# Substitutions at an antibody interface with a non-specific lipid-transfer protein

A lysine, set just after a proline in a loop, marks the site studied here on a non-specific lipid-transfer protein from Pentapetalae. The starting binder, an antibody Fv, forms a salt bridge to it and also covers the neighbouring helices. All structures and outcomes below are a computer's predictions of the interface, and none is a laboratory measurement.

Target sequence: ALSCGTVSADLAPCVTYLQAPNNASPPPPCCAGVKKLLAAATTTPDRQAACNCLKSAAGSIPKLNTNNAAALPGKCGVSIPYKISTSTNCNTVRF

Starting design: VH: QVQLQESGPGLVKPSETLSLTCTVSGGSISYSIDSWVRQPPGKGLEWIGYIYDAGYTVYNPSLKSRLTISVDMSKSQFSLTLSSATAADTAVYYCAREEWLSLLQPEYYWGQGTLVTVSS VL: DIVMTQSPLSLPVTPGEPASISCRSSQSLLRNGFNSYLAWYLQKPGQSPQLLIYLASKLASGVPDRFSGSGSGTDFTLKISRVEAEDVGVYYCMQVLTDTDTFGQGTRLEIK

Modelled complex:
């Protein structure tokens, strides 16, 4: 089962990108963490658990740039079913 | 363990440039937010500015026209310059670092501070 | 700019008694109805500032549980349930909602 401890630790390198102004680039360890999360979340319950974790984390990060958060999967070359946002409806996340 | 140490001249003449360097040991500058904060003698704390690992800076508007913060990743250092110094710039200068162990757990580290006096 | 106003500016206390410090911001520090982006710092005599409370109410690592933070939006309170001699120093609130961080004026806590 995918834990929030693992999800939040894997994405720690993303914090400076998430707080940066628009048009910043995620550092390579951030994208590695995103890809690791995508590979680990193999079931719908796992993806919903990851979504809820990211939603909680978004509320904890001061100065969060929502444009950077939304752009993160694309800048890392991945497609994910959810975004880092306090407003995400995690019940609608599907694989 | 992350440690920060400020260095630079303790005395600066009016109209000259105040320059300080913060050396970071035990951490990684590559995904941290590094700040400068000052405190005039007997007064409160004033945020100066910060720099992200990618070089993006945010400056206190009252200082912005005289202020540069930069990072040298090869030396694990970040620096402050404040041009056209006046007596009002006399203060203890602190460097600080915000690191995130996870998206939920920030850690904050501070240097010991160094007094810079602007005086003829 | 968000202005942070603390009261009182000087707080003499007897050891073992509670203490309470207020901080008010000129704008709400809430984002999306979630956490308030307010931190509390202590600067002990001769030392650098240390973080006590983040997100208005969460204790920083290693901070004793006699410290607590409360409040939301624009009005915030730091409480010490039983003041100890090591708690002397200047307490600052700081908003971290916007890109340009701002500190309150500080509250000097002293043993009387």
């Amino acid at each position: 089962a995918l834990s929030c401890g693992t999800v939040s630790a894997d994405l720690a390198p993303c914090v400076t990108y998430l707080q940066a102004p628009n048009n910043a680039s995620p550092p390579p360890p951030c994208c590695a963490g995103v890809k690791k999360l995508l590979a680990a979340a193999t079931t719908t319950p796992d993806r919903q658990a990851a979504c809820n974790c990211l939603k909680s984390a978004a509320g904890s990060i001061p100065k969060l740039n929502t444009n950077n958060a939304a752009a993160l999967p694309g800048k890392c070359g991945v497609s994910i079913p959810y975004k880092i946002s306090t407003s995400t409806n995690c019940n609608t996340v599907r694989f | 363990q992350v440690q920060l140490q400020e260095s630079g001249p303790g005395l600066v003449k009016p109209s000259e440039t105040l320059s300080l360097t913060c050396t970071v040991s035990g951490g990684s500058i590559s995904y941290s937010i590094d700040s400068w904060v000052r405190q005039p003698p007997g007064k409160g704390l004033e945020w100066i500015g910060y720099i992200y690992d990618a070089g993006y800076t945010v400056y206190n508007p009252s200082l912005k026209s005289r202020l540069t913060i930069s990072v040298d990743m090869s030396k694990s250092q970040f620096s402050l310059t404040l041009s056209s110094a006046t007596a009002a710039d006399t203060a203890v200068y602190y460097c600080a670092r915000e690191e995130w162990l996870s998206l939920l757990q920030p850690e904050y580290y501070w240097g010991q501070g160094t007094l810079v006096t602007v005086s003829s | 700019d968000i202005v942070m106003t603390q009261s009182p500016l000087s707080l003499p206390v007897t050891p073992g008694e509670p203490a309470s410090i207020s901080c008010r911001s000129s704008q709400s520090l809430l984002r999306n109805g979630f956490n308030s982006y307010l931190a509390w710092y202590l600067q002990k005599p001769g030392q650098s500032p240390q973080l006590l409370i983040y997100l208005a109410s969460k204790l920083a690592s290693g901070v004793p549980d006699r410290f607590s933070g409360s409040g939301s939006g624009t009005d915030f309170t730091l409480k010490i349930s039983r003041v100890e001699a090591e708690d002397v120093g200047v307490y600052y609130c700081m908003q971290v909602l916007t890109d340009t961080d701002t500190f309150g004026q500080g509250t000097r806590l002293e043993i009387k």

Binder residues carry the prefix H: (heavy chain) or L: (light chain), and target residues carry none. Numbering is sequential along each chain and follows no antibody scheme. Each mutant is made from, and compared with, the current lead, initially the starting design.

## Mutant 1

H:Leu101 to Met is paired with L:Arg31 to Asn. The leucine only grazes Ala9 and Ala12, while the arginine, in CDR-L1, hydrogen-bonds to the Ile61 backbone and rests against Leu64. Predicted affinity decreases relative to the current lead. The methionine remains peripheral, and the asparagine bonds to the Ala58 backbone instead. Its shorter reach may be responsible, although neither substitution is isolated.

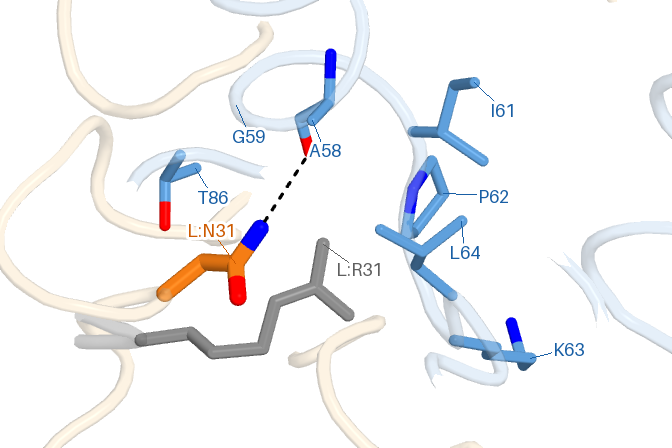
L:Arg31 to Asn near Ala58, Ile61 and Leu64, with the old side chain gray, the new one orange and target residues blue. Throughout, dashed lines are the polar contacts of just the one model drawn; some don't hold up in repeat predictions, and the text doesn't count them.

## Mutant 2

H:Leu104 to Ile alters a CDR-H3 residue lying against Ser8 and Ala57. Introducing it brings a decline in modelled binding. Isoleucine keeps Ser8 but loses Ala57, suggesting that a side chain branched nearer the backbone spans the two helices less well.

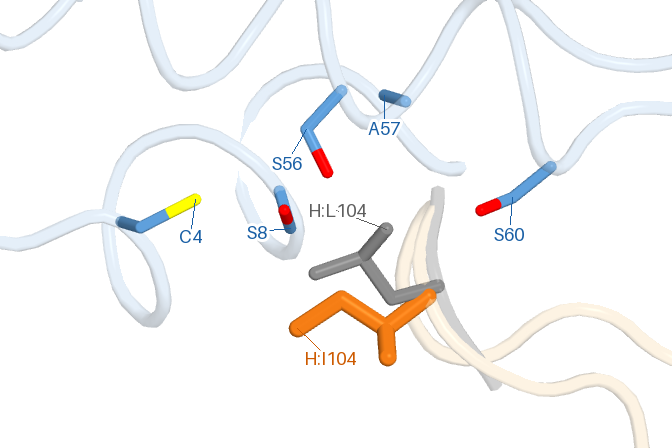
H:Leu104 to Ile near Ser8 and Ala57.

## Mutant 3

L:Arg31 to Tyr replaces the arginine that engages Ile61 and Leu64. Against the current lead, the computed outcome is strongly negative for binding. The tyrosine cannot be placed reliably, so its contacts are unknown. A rigid ring may be a poor replacement for a long, flexible hydrogen-bond donor.

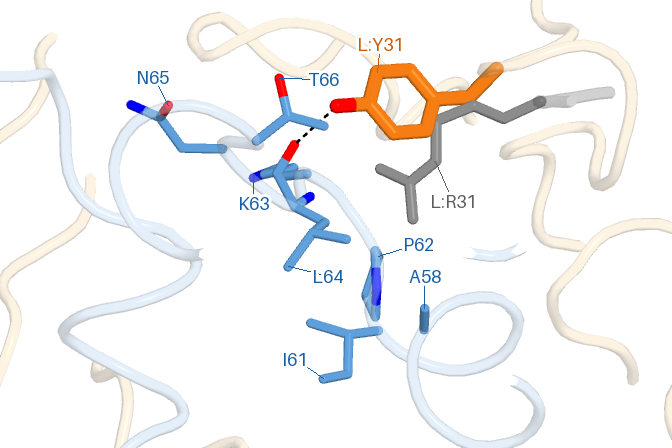
L:Arg31 to Tyr near Ile61, Pro62 and Leu64.

## Mutant 4

L:Asp99 to Val removes a CDR-L3 charge that only brushes Lys63. The predicted outcome for engagement of the target is an improvement, and the mutant becomes the current lead. Valine is also in marginal contact with Lys63, so the contacts do not explain the gain. Possibly the aspartate pays a desolvation cost without earning a salt bridge.

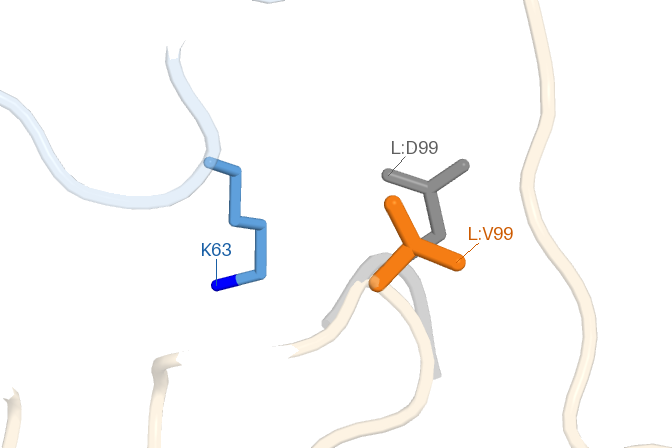
L:Asp99 to Val beside Lys63.

## Mutant 5

L:Tyr37 to Phe takes the hydroxyl from a CDR-L1 residue that hydrogen-bonds to the Gly59 backbone and lies against Gly59 and Pro62. If it were made, binding would be expected to improve, and it is carried forward. The ring now meets Ser60, Ile61 and Pro62. Elsewhere, H:Glu98 gains a hydrogen bond to Gln19 and H:Tyr56 one to the Ser25 backbone, while H:Trp100 leaves Ile61. This largely nonpolar patch seems to reward ring packing more than the hydroxyl's bond.

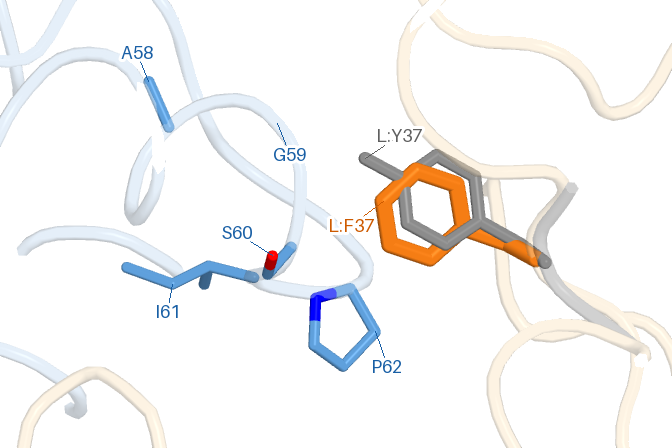
L:Tyr37 to Phe near Gly59, Ser60, Ile61 and Pro62.

## Mutant 6

H:Tyr52 to Gly accompanies H:Leu104 to Trp. The CDR-H2 tyrosine covers Thr16, Gln19 and Ala20 and bonds to the Gln19 backbone; the leucine touches Ser8 and Ala57. It would seem that the pair leaves predicted affinity lower. Tryptophan adds Ser56, but glycine makes no lasting contact, and neighbouring residues lose contacts with Thr16, Ala24 and Ser25. Removing the tyrosine ring probably outweighs anything tryptophan offers.

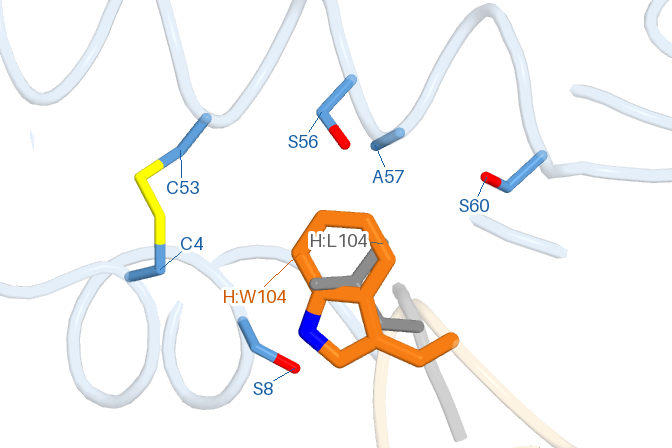
H:Leu104 to Trp near Ser8, Ser56 and Ala57.

## Mutant 7

H:Leu103 to Val is combined with L:Phe34 to Tyr. The leucine sits against Ser8, Leu11 and Ala57, with a main-chain hydrogen bond to Ser8; the phenylalanine meets Lys55, Gly59 and Thr86. Computed affinity decreases relative to the current lead. Valine keeps the leucine's partners and adds Val15, whereas tyrosine loses Lys55 and L:Arg31 slips from Thr86. Either valine's shape or the looser CDR-L1 packing could be the cause.

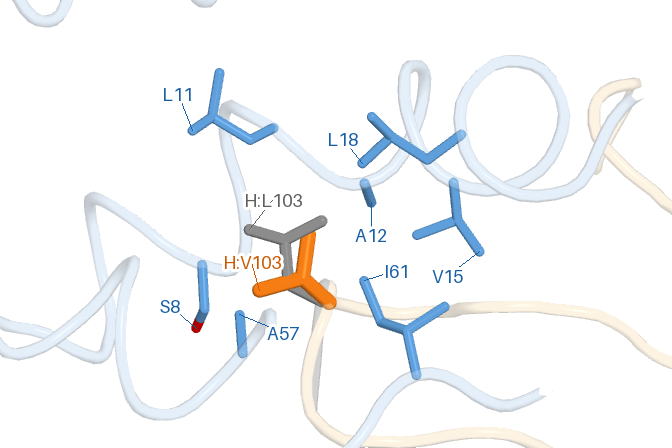
H:Leu103 to Val near Ser8, Leu11, Val15 and Ala57.

## Mutant 8

H:Ile33 to Thr and L:Val99 to Thr add polarity where the current lead rests on Thr16 and Lys63, respectively. Introducing them brings no appreciable shift in predicted binding, and neither is kept. H:Thr33 only skims Thr16 and Gln19, as L:Thr99 does Lys63. Unless opposing effects cancel, these nonpolar contacts contribute little.

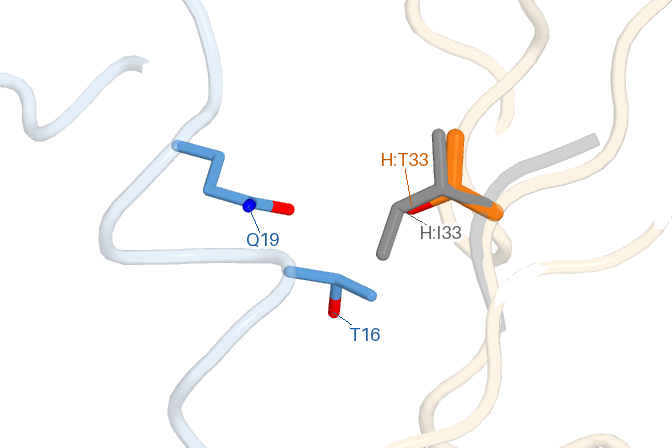
H:Ile33 to Thr near Thr16 and Gln19.

## Mutant 9

H:Trp100 to Tyr shrinks the CDR-H3 ring that bridges Val15 and Pro62. Against the current lead, the computed outcome is negative for binding. Tyrosine reaches both residues, but H:Glu98 loses its bond to Gln19 and H:Leu104 its contact with Ser8. The larger indole may help to position the surrounding loop.

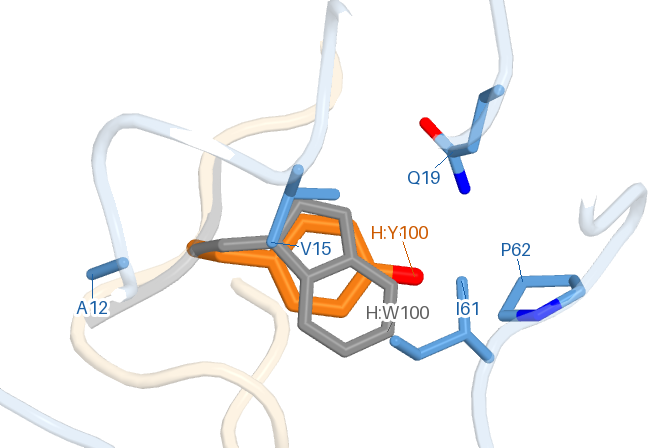
H:Trp100 to Tyr near Val15, Gln19 and Pro62.

## Mutant 10

H:Tyr50 to Phe and H:Asp53 to Lys alter CDR-H2 residues that touch Lys63 and Thr16, respectively. The modelled outcome for engagement of the target is a loss. Phenylalanine stays on Lys63, but the new lysine finds no stable partner, and hydrogen bonds from H:Tyr56 to Ser25 and from L:Val96 to Lys63 disappear. The charge reversal is a plausible cause, though the missing hydroxyl may also matter.

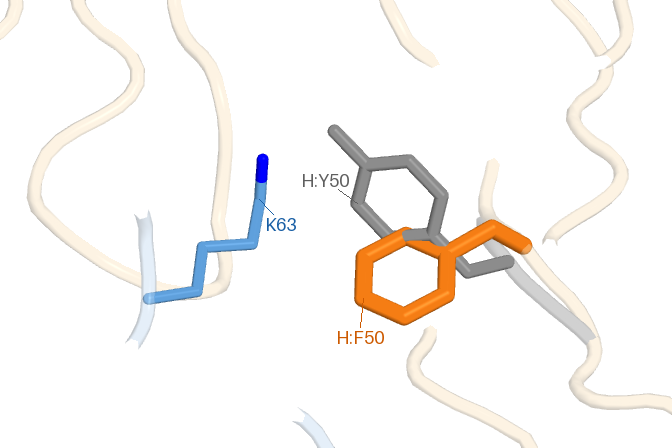
H:Tyr50 to Phe beside Lys63.

## Mutant 11

H:Tyr56 to Gln comes with L:Val96 to Thr. The CDR-H2 tyrosine lies on Pro21 and Ala24 and bonds to the Ser25 backbone; the CDR-L3 valine touches Pro62 and shares a main-chain bond with Lys63. If both were made, binding would be expected to improve, and both enter the current lead. Glutamine retains Pro21 and Ala24, and threonine the Lys63 bond, while the Ser25 and Pro62 contacts lapse. These contacts do not account for the gain, and neither substitution can be credited alone.

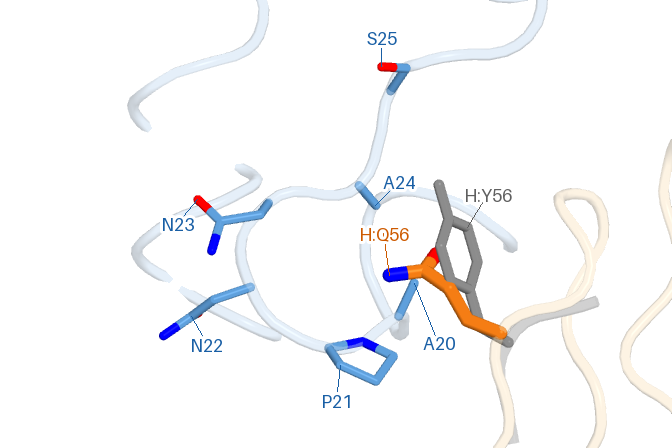
H:Tyr56 to Gln near Pro21, Ala24 and Ser25.

## Mutant 12

H:Leu103 to Ile reshapes the side chain lodged against Ser8, Leu11 and Ala57. It would seem that this leaves computed affinity lower. Like valine, isoleucine keeps these partners and the main-chain bond and adds Val15, so no lost contact explains the result. Both are beta-branched, which suggests that bulk beside the backbone fits poorly here.

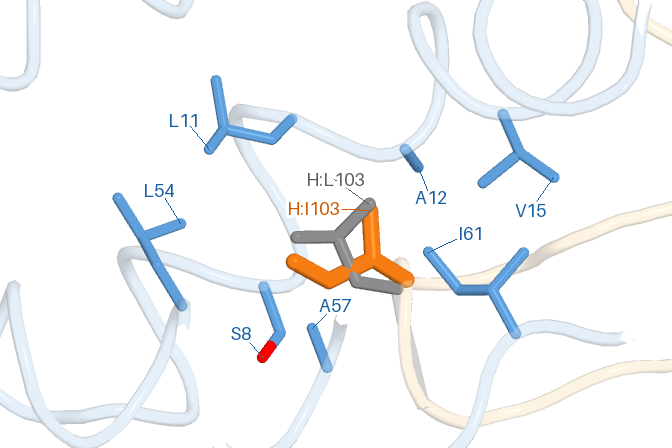
H:Leu103 to Ile near Ser8, Leu11, Val15 and Ala57.

## Mutant 13

L:Phe34 to Ile and L:Asn35 to Ser trim adjacent CDR-L1 residues. The ring covers Lys55, Gly59 and Thr86, and the asparagine bonds to Ser60 and the Gly59 backbone. Predicted affinity decreases relative to the current lead. Each replacement retains only its Gly59 interaction, so the smaller side chains probably span too little of this helix end.

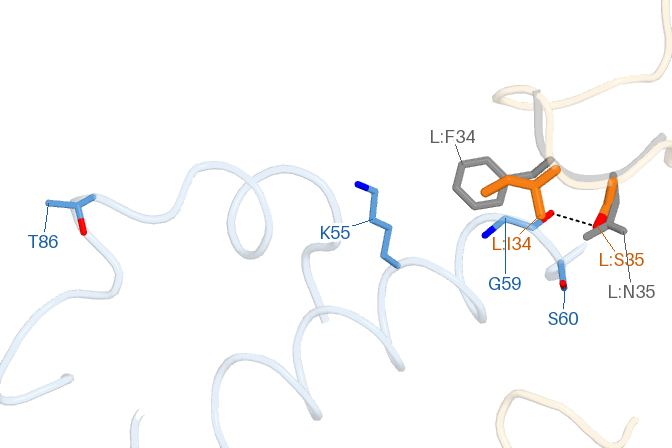
L:Phe34 to Ile and L:Asn35 to Ser near Lys55, Gly59, Ser60 and Thr86.

## Mutant 14

H:Tyr52 to Leu is joined by H:Tyr108 to Ile. The first tyrosine now lies across Gln19, Ala20 and Pro21; the second, in CDR-H3, has no persistent target contact. Introducing the pair brings a decline in modelled binding. Leucine meets Thr16 and Ala20, isoleucine stays unengaged, H:Val58 leaves Pro21, and H:Glu98 loses its bond to Gln19. As with glycine, loss of the ring at H:52 is the likely cost, although an indirect effect from H:108 remains possible.

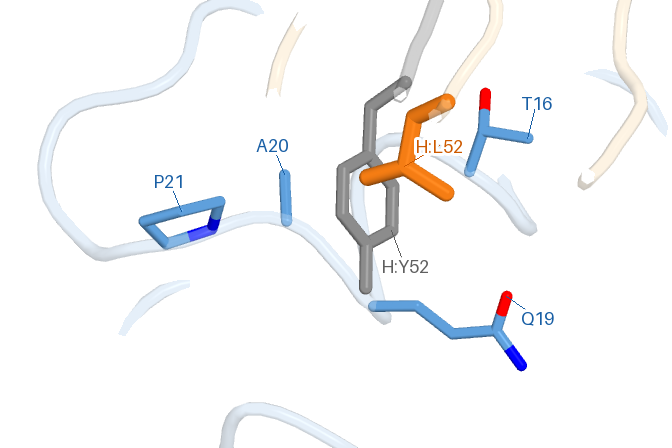
H:Tyr52 to Leu near Thr16, Gln19, Ala20 and Pro21.

## Mutant 15

L:Phe37 to Pro replaces the ring resting on Ser60, Ile61 and Pro62. Against the current lead, the computed outcome is strongly negative for binding. Proline scarcely reaches Pro62, and L:Asn35 loses its bonds to Gly59 and Ser60. Besides removing the packing surface, proline probably distorts the CDR-L1 backbone.

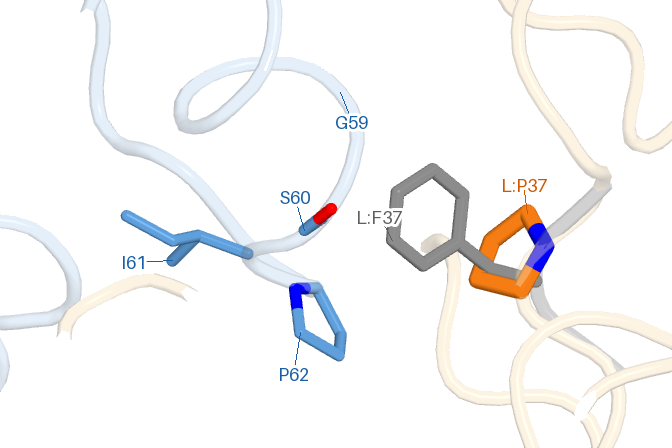
L:Phe37 to Pro near Gly59, Ser60, Ile61 and Pro62.

## Mutant 16

H:Leu104 to Phe is paired with L:Asn32 to Asp. In the current lead, the leucine lies against Ala57 alone and the asparagine bonds to Thr86. The predicted outcome for engagement of the target is an improvement, and both are kept. Phenylalanine reaches Cys4, Ser8, Ser56, Ala57 and Ser60. Aspartate keeps the Thr86 bond and adds packing there, and H:Gln56 gains a bond to the Pro21 backbone. A flat ring bridging both helices is a plausible explanation, but the aspartate may share the credit.

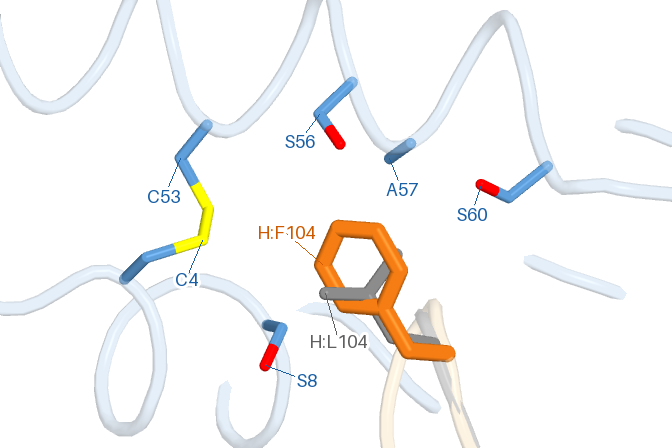
H:Leu104 to Phe near Cys4, Ser8, Ser56, Ala57 and Ser60.

## What the target asks of a binder

Mutant 16 is the best design overall and is predicted to bind far better than the start. It carries H:Tyr56 to Gln, H:Leu104 to Phe, L:Asn32 to Asp, L:Tyr37 to Phe, L:Val96 to Thr and L:Asp99 to Val.

Final design: VH: QVQLQESGPGLVKPSETLSLTCTVSGGSISYSIDSWVRQPPGKGLEWIGYIYDAGQTVYNPSLKSRLTISVDMSKSQFSLTLSSATAADTAVYYCAREEWLSLFQPEYYWGQGTLVTVSS VL: DIVMTQSPLSLPVTPGEPASISCRSSQSLLRDGFNSFLAWYLQKPGQSPQLLIYLASKLASGVPDRFSGSGSGTDFTLKISRVEAEDVGVYYCMQTLTVTDTFGQGTRLEIK

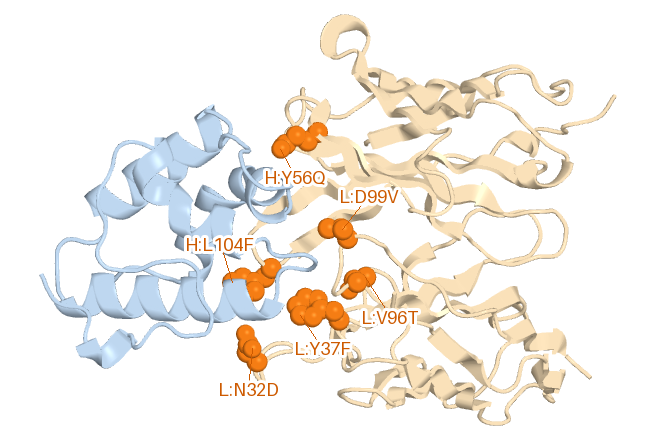
The final complex, with the target pale blue, the binder pale orange and side chains that differ from the start as orange spheres.

The predictions favour a hydrophobic CDR-H3 against the helices bearing Ser8 and Ala57: tryptophan at H:100, leucine at H:103 and, on the evidence of a paired substitution, phenylalanine at H:104. Along Lys55 to Pro62, they favour phenylalanine at L:37 and probably L:34, with L:Arg31 and L:Asn35 bonding to the target backbone. Lys63 is held by H:Tyr50 and a salt bridge from L:Asp101, while nearby L:99 does better uncharged. Around Gln19 to Pro21, the preferred arrangement has tyrosine at H:52 and polar partners at H:56 and H:98.

The predictions argue against beta-branching at H:103 or H:104, a smaller ring at H:100 and, most strongly, tyrosine at L:31 or proline at L:37. Paired substitutions also caution against removing the ring at H:52, reversing the charge at H:53 and shortening the CDR-L1 side chains at L:31, L:34 and L:35. Overall, they favour side chains whose shape suits the site, since an added contact does not by itself bring better predicted binding.